Swaps in a minibinder against a diatom cytochrome b5 domain protein

The target is a cytochrome b5 heme-binding domain-containing protein from the diatom group Bacillariophycidae. The site is largely helical, with aliphatic side chains near the N terminus, a cluster of aromatic rings and a pair of lysines.

Target sequence: MMPNPLSLISGKGELPEVEQLGTISLEELNQYHCNNPDRRCLCLFGKIYDVTAAVNSYGPEGAYKEYAGHDMTLTIGAHVTGDKWLDKFVKLDEKMHNSAKNWSEYYDTKYPVCGRLDKWDEDYESWPELTDEEKEQLKKGCCIM

Starting minibinder, 67 residues: PLSREEMFRRFARFYPGWSEEEVRDIFEERLEPALPLLRNEDARQRAFVGFVPPPAADDATRILGLA

Structure prediction before any mutation:
Amino acid sequence: MMPNPLSLISGKGELPEVEQLGTISLEELNQYHCNNPDRRCLCLFGKIYDVTAAVNSYGPEGAYKEYAGHDMTLTIGAHVTGDKWLDKFVKLDEKMHNSAKNWSEYYDTKYPVCGRLDKWDEDYESWPELTDEEKEQLKKGCCIM
Amino acid sequence: PLSREEMFRRFARFYPGWSEEEVRDIFEERLEPALPLLRNEDARQRAFVGFVPPPAADDATRILGLA
Repeated sequence: MMPNPLSLISGKGELPEVEQLGTISLEELNQYHCNNPDRRCLCLFGKIYDVTAAVNSYGPEGAYKEYAGHDMTLTIGAHVTGDKWLDKFVKLDEKMHNSAKNWSEYYDTKYPVCGRLDKWDEDYESWPELTDEEKEQLKKGCCIM
Repeated sequence: PLSREEMFRRFARFYPGWSEEEVRDIFEERLEPALPLLRNEDARQRAFVGFVPPPAADDATRILGLA
């Protein structure tokens, strides 16, 4: 029997209490980047997670440092990396949405939520779709990364 | 220790709705090169493990049966 991998790593523990940011702008979110000595954050589906304690992952020498300070909903849903895919507010297809949602459930169990990104208070259905060029680039990045 | 195929099947569960061909390409090109770092207790925190975004390194080792 092969268990659900997320259920194998989903921990149920008490998350630390952290200072709440409230609703902030993208410009404010970008200040909580990997080189911020005081606080590092990232956003999925409008929830801002405090990843400060994970210095080995999201700090200056972390393998995942590029995600700190950014909305990563598209990158997680499309399984790509690169600055052009961060802070990218587009409608996701069902495949991308479901992948990003599964990962957001992992983040809900690992990191405290400390705020919301105001961009996600907009009407999602009004957001642009990916262009044909972007869809082609995502296919290539997904396979090669 | 898991076989390569058992490890692949665990990895693929993070890619619902993706074709086996697509996921196997990611597995071979991103996950497998990271395995030496994940197996090294002192180095695993630096691993880029092929997940995007990757889980914490200790969680990655549990997913892949390396711990």

All structures and binding changes described here are computed predictions rather than experimental observations.

At the start, the binder's first and fourth helices cover target Pro5, Leu6 and Ile9, while its loop from Val52 to Pro55 lies against target Tyr64, His79 and Trp103. Binder Glu22 and Asp59 form salt bridges with target Lys95 and Lys110, respectively. Each variant is made from the working design, the best so far, and compared with it.

1. W18Y, A47Y and P54M together decrease predicted affinity sharply. Beforehand, binder Trp18 rests against target Ala78, His79, Lys95 and Cys142, Pro54 meets target Tyr64, and Ala47 has no stable partner. The variant cannot be placed reliably, so its new contacts are unknown. Losing proline's rigidity may matter, but no single swap can be blamed.

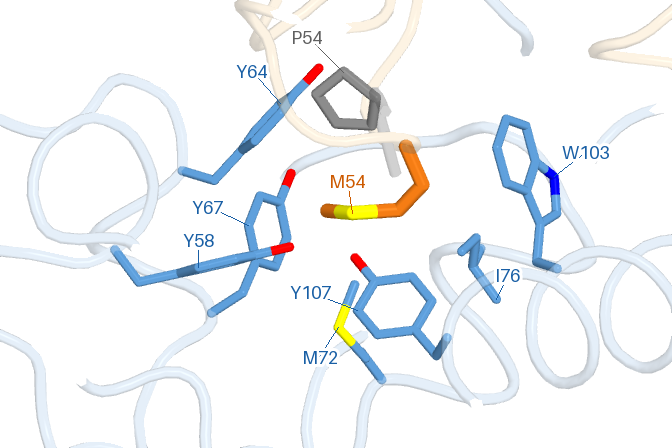
P54M near target Tyr64, Tyr67 and Ile76, with the old side chain gray, the new one orange and target residues blue. In every panel, a dashed line is a polar contact in that particular model; the description keeps to bonds found in a majority of the models.

2. With E6Q, E22N and D59H, the modelled interface deteriorates severely. Binder Glu6 has no lasting contact, but Glu22 and Asp59 supply the salt bridges, and Asp59 also hydrogen-bonds to target Tyr106. No dependable pose emerges, though removing the negative charge opposite both lysines is a plausible cause.

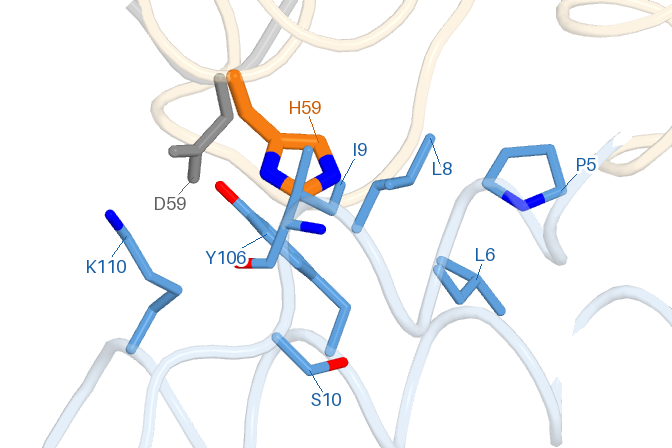
D59H overlaid on the earlier pose, near target Ile9, Tyr106 and Lys110.

3. Predicted affinity decreases with A47F alone. This alanine in the binder's third helix does not engage the target, and the variant's placement is uncertain, so contacts offer no explanation. There may simply be too little room for a ring.

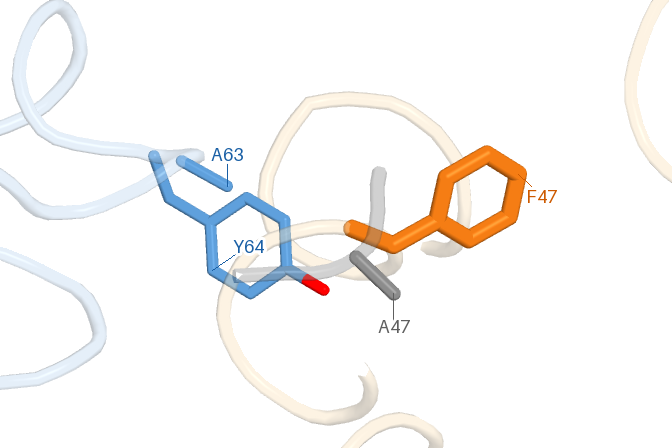
A47F laid onto the earlier pose, with target Ala63 and Tyr64.

4. R9V, F14L and P55L leave predicted affinity essentially unchanged. Binder position 9 has no regular partner either way. Leu14 keeps phenylalanine's contacts with target Leu6 and Trp103 and adds Pro5. Binder Leu55 retains target Trp103, reaches Tyr106 and makes a backbone hydrogen bond to Tyr64. Both positions seem to accept another hydrophobic residue, but the swaps bring no net gain and are not kept.

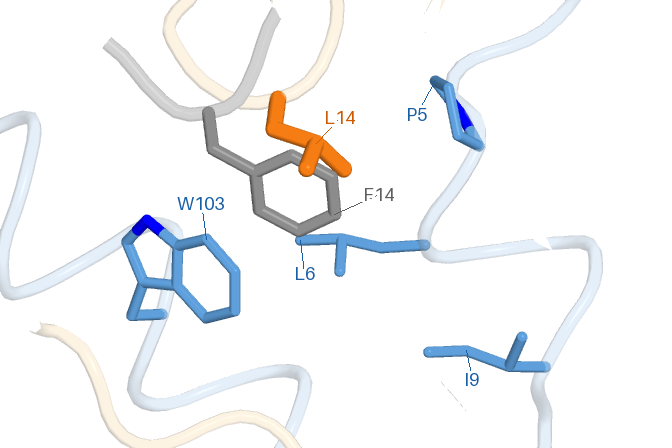
F14L among target Pro5, Leu6, Ile9 and Trp103.

5. Combining Y15R, E22M and F51L brings a large decrease in predicted affinity. In the working design, Tyr15 lies against target His79, Glu22 pairs with target Lys95, and Phe51 has no consistent contact. The new pose is unresolved. Methionine cannot form the salt bridge, and arginine may be a poor substitute for a ring beside histidine.

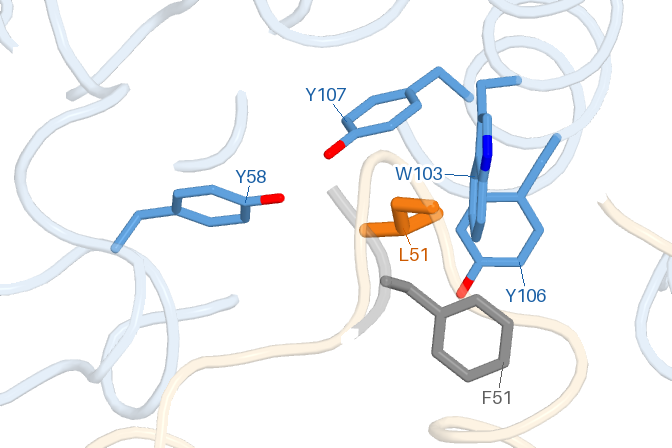
F51L superimposed on the earlier pose, with target Tyr58, Trp103, Tyr106 and Tyr107.

6. R30E, Q45E and R46V make the modelled interface deteriorate greatly. Binder Arg30 starts out touching target Met145 and Gln45 touches target Asn56, while Arg46 has no steady partner. The swaps make the binder considerably more negative, which may be unfavorable, but there is no trustworthy pose to check that against.

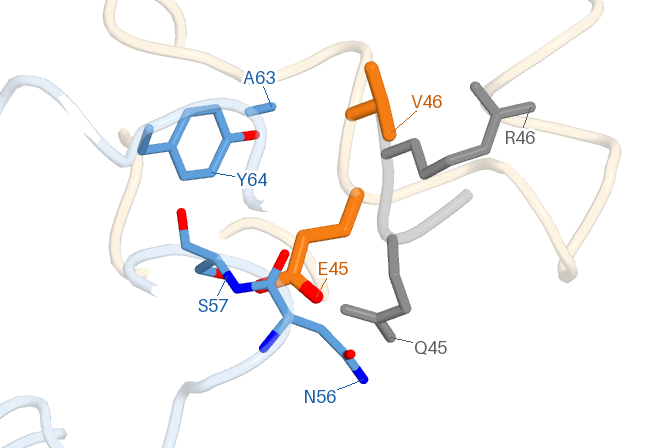
Q45E and R46V on the earlier pose, near target Asn56, Ser57 and Ala63.

7. For P16A, R46I and I63L, predicted affinity decreases. Binder Pro16 only grazes target Ser99 and Asn102, Arg46 is unengaged, and Ile63 sits against target Ile9. With the variant's position in doubt, a looser loop at 16 and a poorer fit at 63 are both only possibilities.

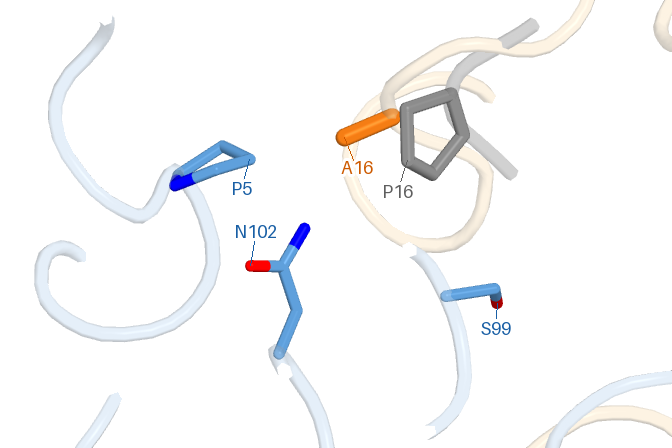
P16A beside target Pro5, Ser99 and Asn102.

8. E22D by itself decreases predicted affinity. Aspartate keeps the charge that binder Glu22 offers target Lys95, but is one methylene shorter. Although the new geometry is uncertain, the result suggests that this salt bridge from the second helix needs reach as well as charge.

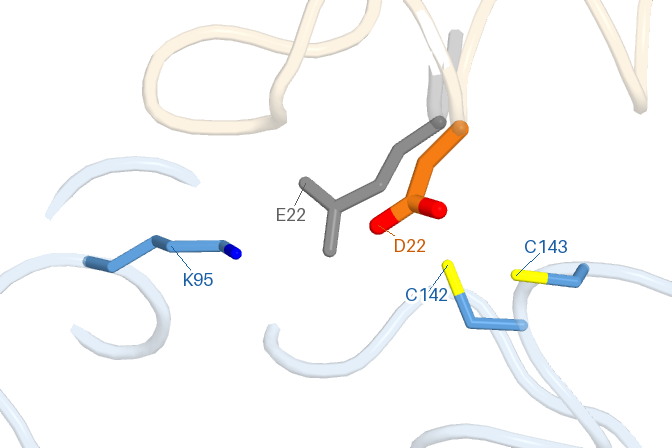
E22D overlaid on the earlier pose, with target Lys95, Cys142 and Cys143.

9. The modelled interface deteriorates with P53W. Binder Pro53 nestles against target Trp103, a common pairing of proline with an aromatic face. The variant has no reliable pose; tryptophan may be too bulky here, or the loop may need proline's constraint.

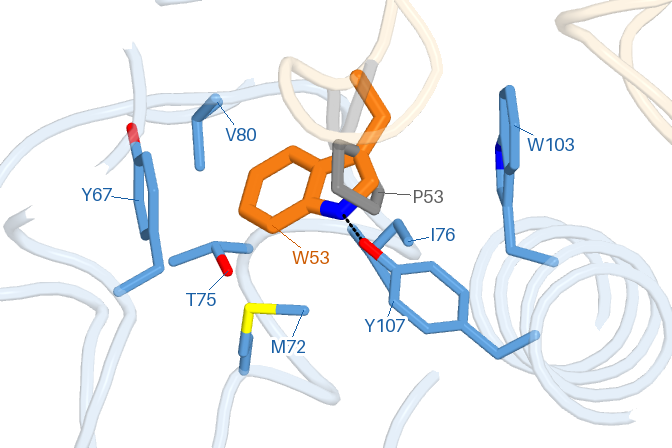
P53W near target Tyr67, Ile76 and Trp103.

10. After F14V, F48L and V52Y, predicted affinity decreases steeply. Binder Phe14 ordinarily contacts target Leu6 and Trp103, Phe48 meets target Tyr64, and Val52 meets target His79. Shrinking two side chains and enlarging the third could leave both gaps and crowding, though no clear pose confirms it. The starting sequence remains the working design.

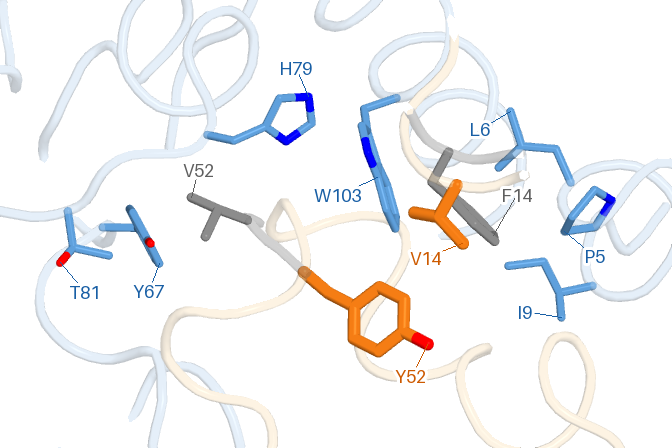
V52Y and F14V laid onto the earlier pose, with target Leu6, His79 and Trp103.

11. With R13I, D25R and I63Y, predicted affinity increases. Where binder Arg13 touched only target Pro5, Ile13 also reaches Leu8 and Ile9, a sensible match of aliphatic surfaces. Binder Tyr63 keeps the contact with target Ile9, and position 25 has no stable contact before or after. The pose also shifts. Binder Phe14 and Pro16 gain backbone hydrogen bonds to target His79 and Ser99, respectively, while the contacts of binder Phe14, Trp18 and Gln45 with target Leu6, Ala78 and Asn56 lapse. No swap is isolated, and all three enter the working design.

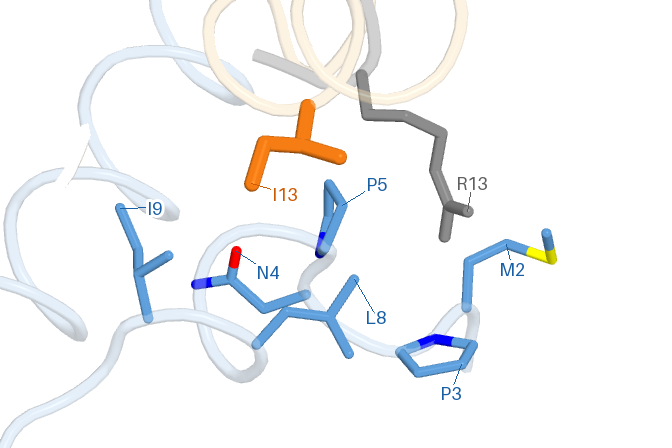
R13I beside target Pro5, Leu8 and Ile9.

12. P16L, F48Y and P55A cause a major deterioration of the modelled interface. In the shifted pose, binder Pro16 fits against target Pro5, Asn102 and Trp103, and binder Pro55 against target Tyr106, Tyr107 and Tyr111. Phe48 merely brushes target Tyr64. The variant cannot be placed with confidence. Disturbing the now well-seated Pro16 could be costly, but the three effects cannot be separated.

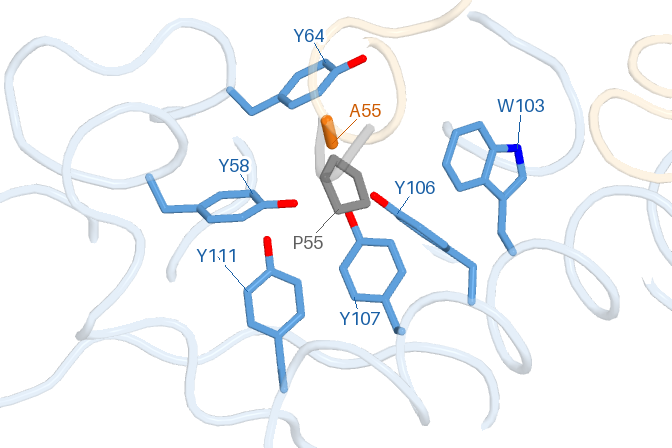
P55A among target Trp103, Tyr106, Tyr107 and Tyr111.

13. The single swap F51I improves the modelled interface. Binder Phe51 had a backbone hydrogen bond to target His79, whereas Ile51 has no persistent contact, so the benefit is presumably indirect. Binder Val52 gains a backbone hydrogen bond to target Tyr64, Trp18 regains target Ala78, and the backbone bond of Phe14 moves from target His79 to Trp103. Binder Pro54 loses target Met72. A smaller, branched residue may let the loop settle differently, and the swap is kept.

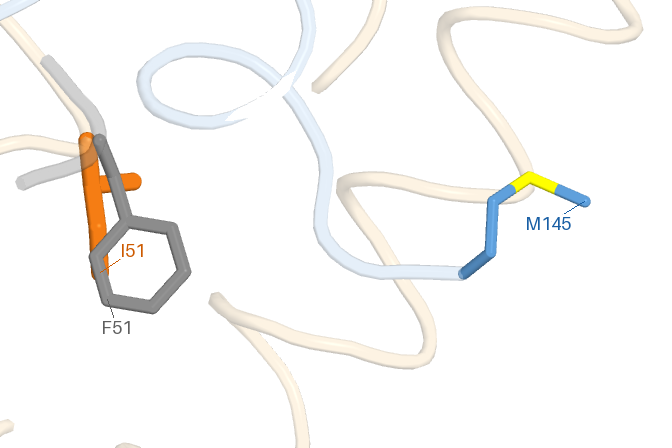
F51I shown with target Met145.

14. Y15G, G17K and E22D decrease predicted affinity greatly. The swaps remove the binder ring that lies on target His79, replace a glycine that skims target Lys95 with a like charge, and shorten the acid paired with that lysine. Each could hurt, as E22D alone does in variant 8, but the resulting contacts are unknown.

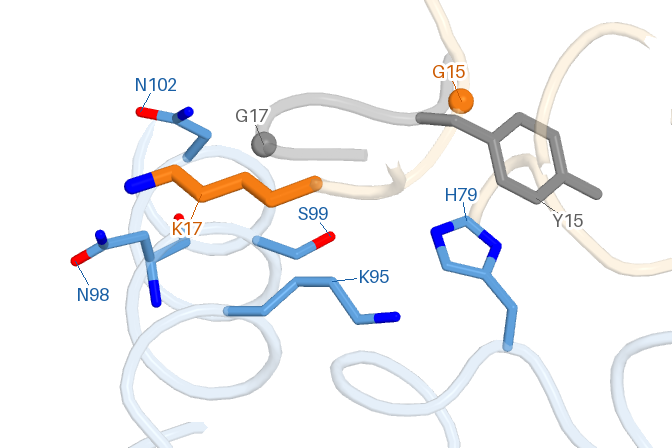
G17K and Y15G on the earlier pose, near target His79, Lys95 and Ser99.

15. Under F14I, E22F and E29H, the modelled interface deteriorates sharply. In the working design, Phe14 lies against target Ile9 and Trp103, and Glu29 touches target Met145. No credible pose results. Phenylalanine at binder position 22 cannot keep the salt bridge to target Lys95, which probably contributes, and a beta-branched residue may fit position 14 poorly.

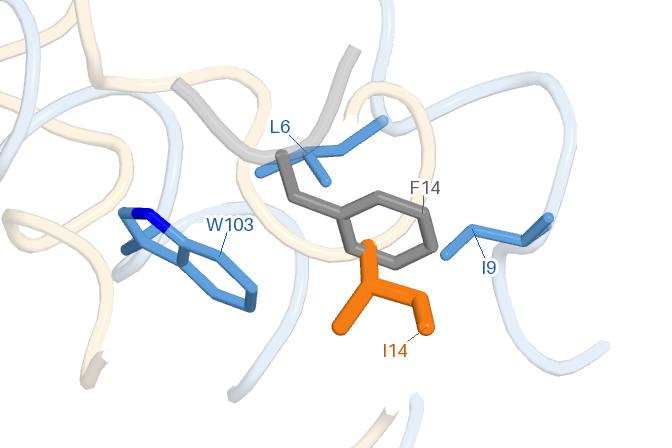
F14I superimposed on the earlier pose, with target Leu6, Ile9 and Trp103.

16. W18Y, Q45R and P55G produce a large increase in predicted affinity. Binder Tyr18 keeps target His79 and Lys95, gives up Ala78 and Cys142, adds Ser99 and hydrogen-bonds to the backbone of Gly77, a role that suits a phenol. Binder Arg45 lies against target Asn56 and Ala63, where glutamine made only glancing contacts. Gly55 gives up proline's packing, but its backbone now bonds to target Tyr58 and Lys110 as well as Tyr106, perhaps because glycine lets the loop approach more closely. Next to it, binder Pro54 gains target Ile76 and a backbone bond to Tyr107, and farther off binder Arg30 bonds to the backbone of target His79. All three swaps are kept and share the credit. W18Y also appears in variant 1, so its companions or the surrounding sequence evidently matter.

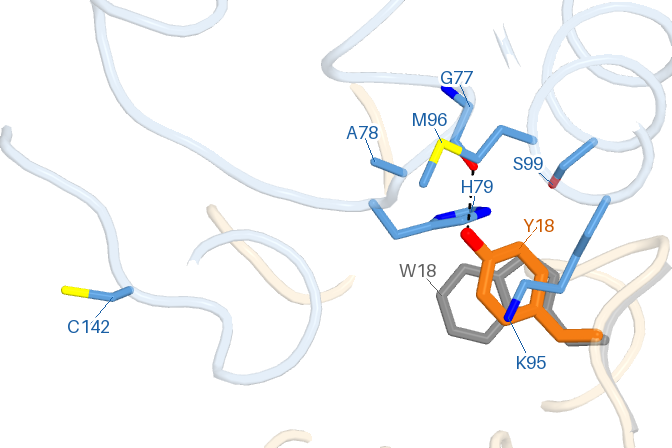
W18Y among target Gly77, His79, Lys95 and Ser99.

The best design overall is variant 16, which carries R13I, W18Y, D25R, Q45R, F51I, P55G and I63Y. Its interface is modelled with confidence, and its predicted affinity is far above that of the start.

Final sequence: PLSREEMFRRFAIFYPGYSEEEVRRIFEERLEPALPLLRNEDARRRAFVGIVPPGAADDATRYLGLA

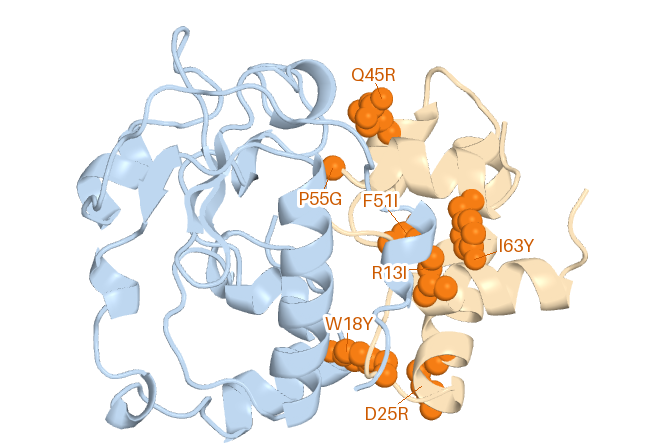
The whole final complex, with the target pale blue, the binder pale orange and side chains that differ from the start as orange spheres.

The predictions favor a binder that covers target Pro5, Leu8, Ile9 and Trp103 with nonpolar surface, supplied here by Ile13, Phe14, Pro16 and Tyr63. Leucine appears tolerable at position 14, at least in the starting pose. They also favor aromatic residues at binder positions 15 and 18 beside target His79, a long polar side chain at 45 beside target Asn56, and an acid facing each lysine: Glu22, with its full length, for target Lys95, and Asp59 for target Lys110.

Against the target's tyrosine cluster, the preferred binder loop has isoleucine at 51, prolines at 53 and 54 for packing, and glycine at 55, with the backbone doing the hydrogen bonding. The clearest things to avoid, each seen in a single swap, are shortening Glu22 and putting a large ring at 47 or 53. Combined swaps argue more tentatively against neutralizing either acid, replacing Tyr15 or Pro16, placing a beta-branched residue at 14, or adding negative charge at 30 and 45.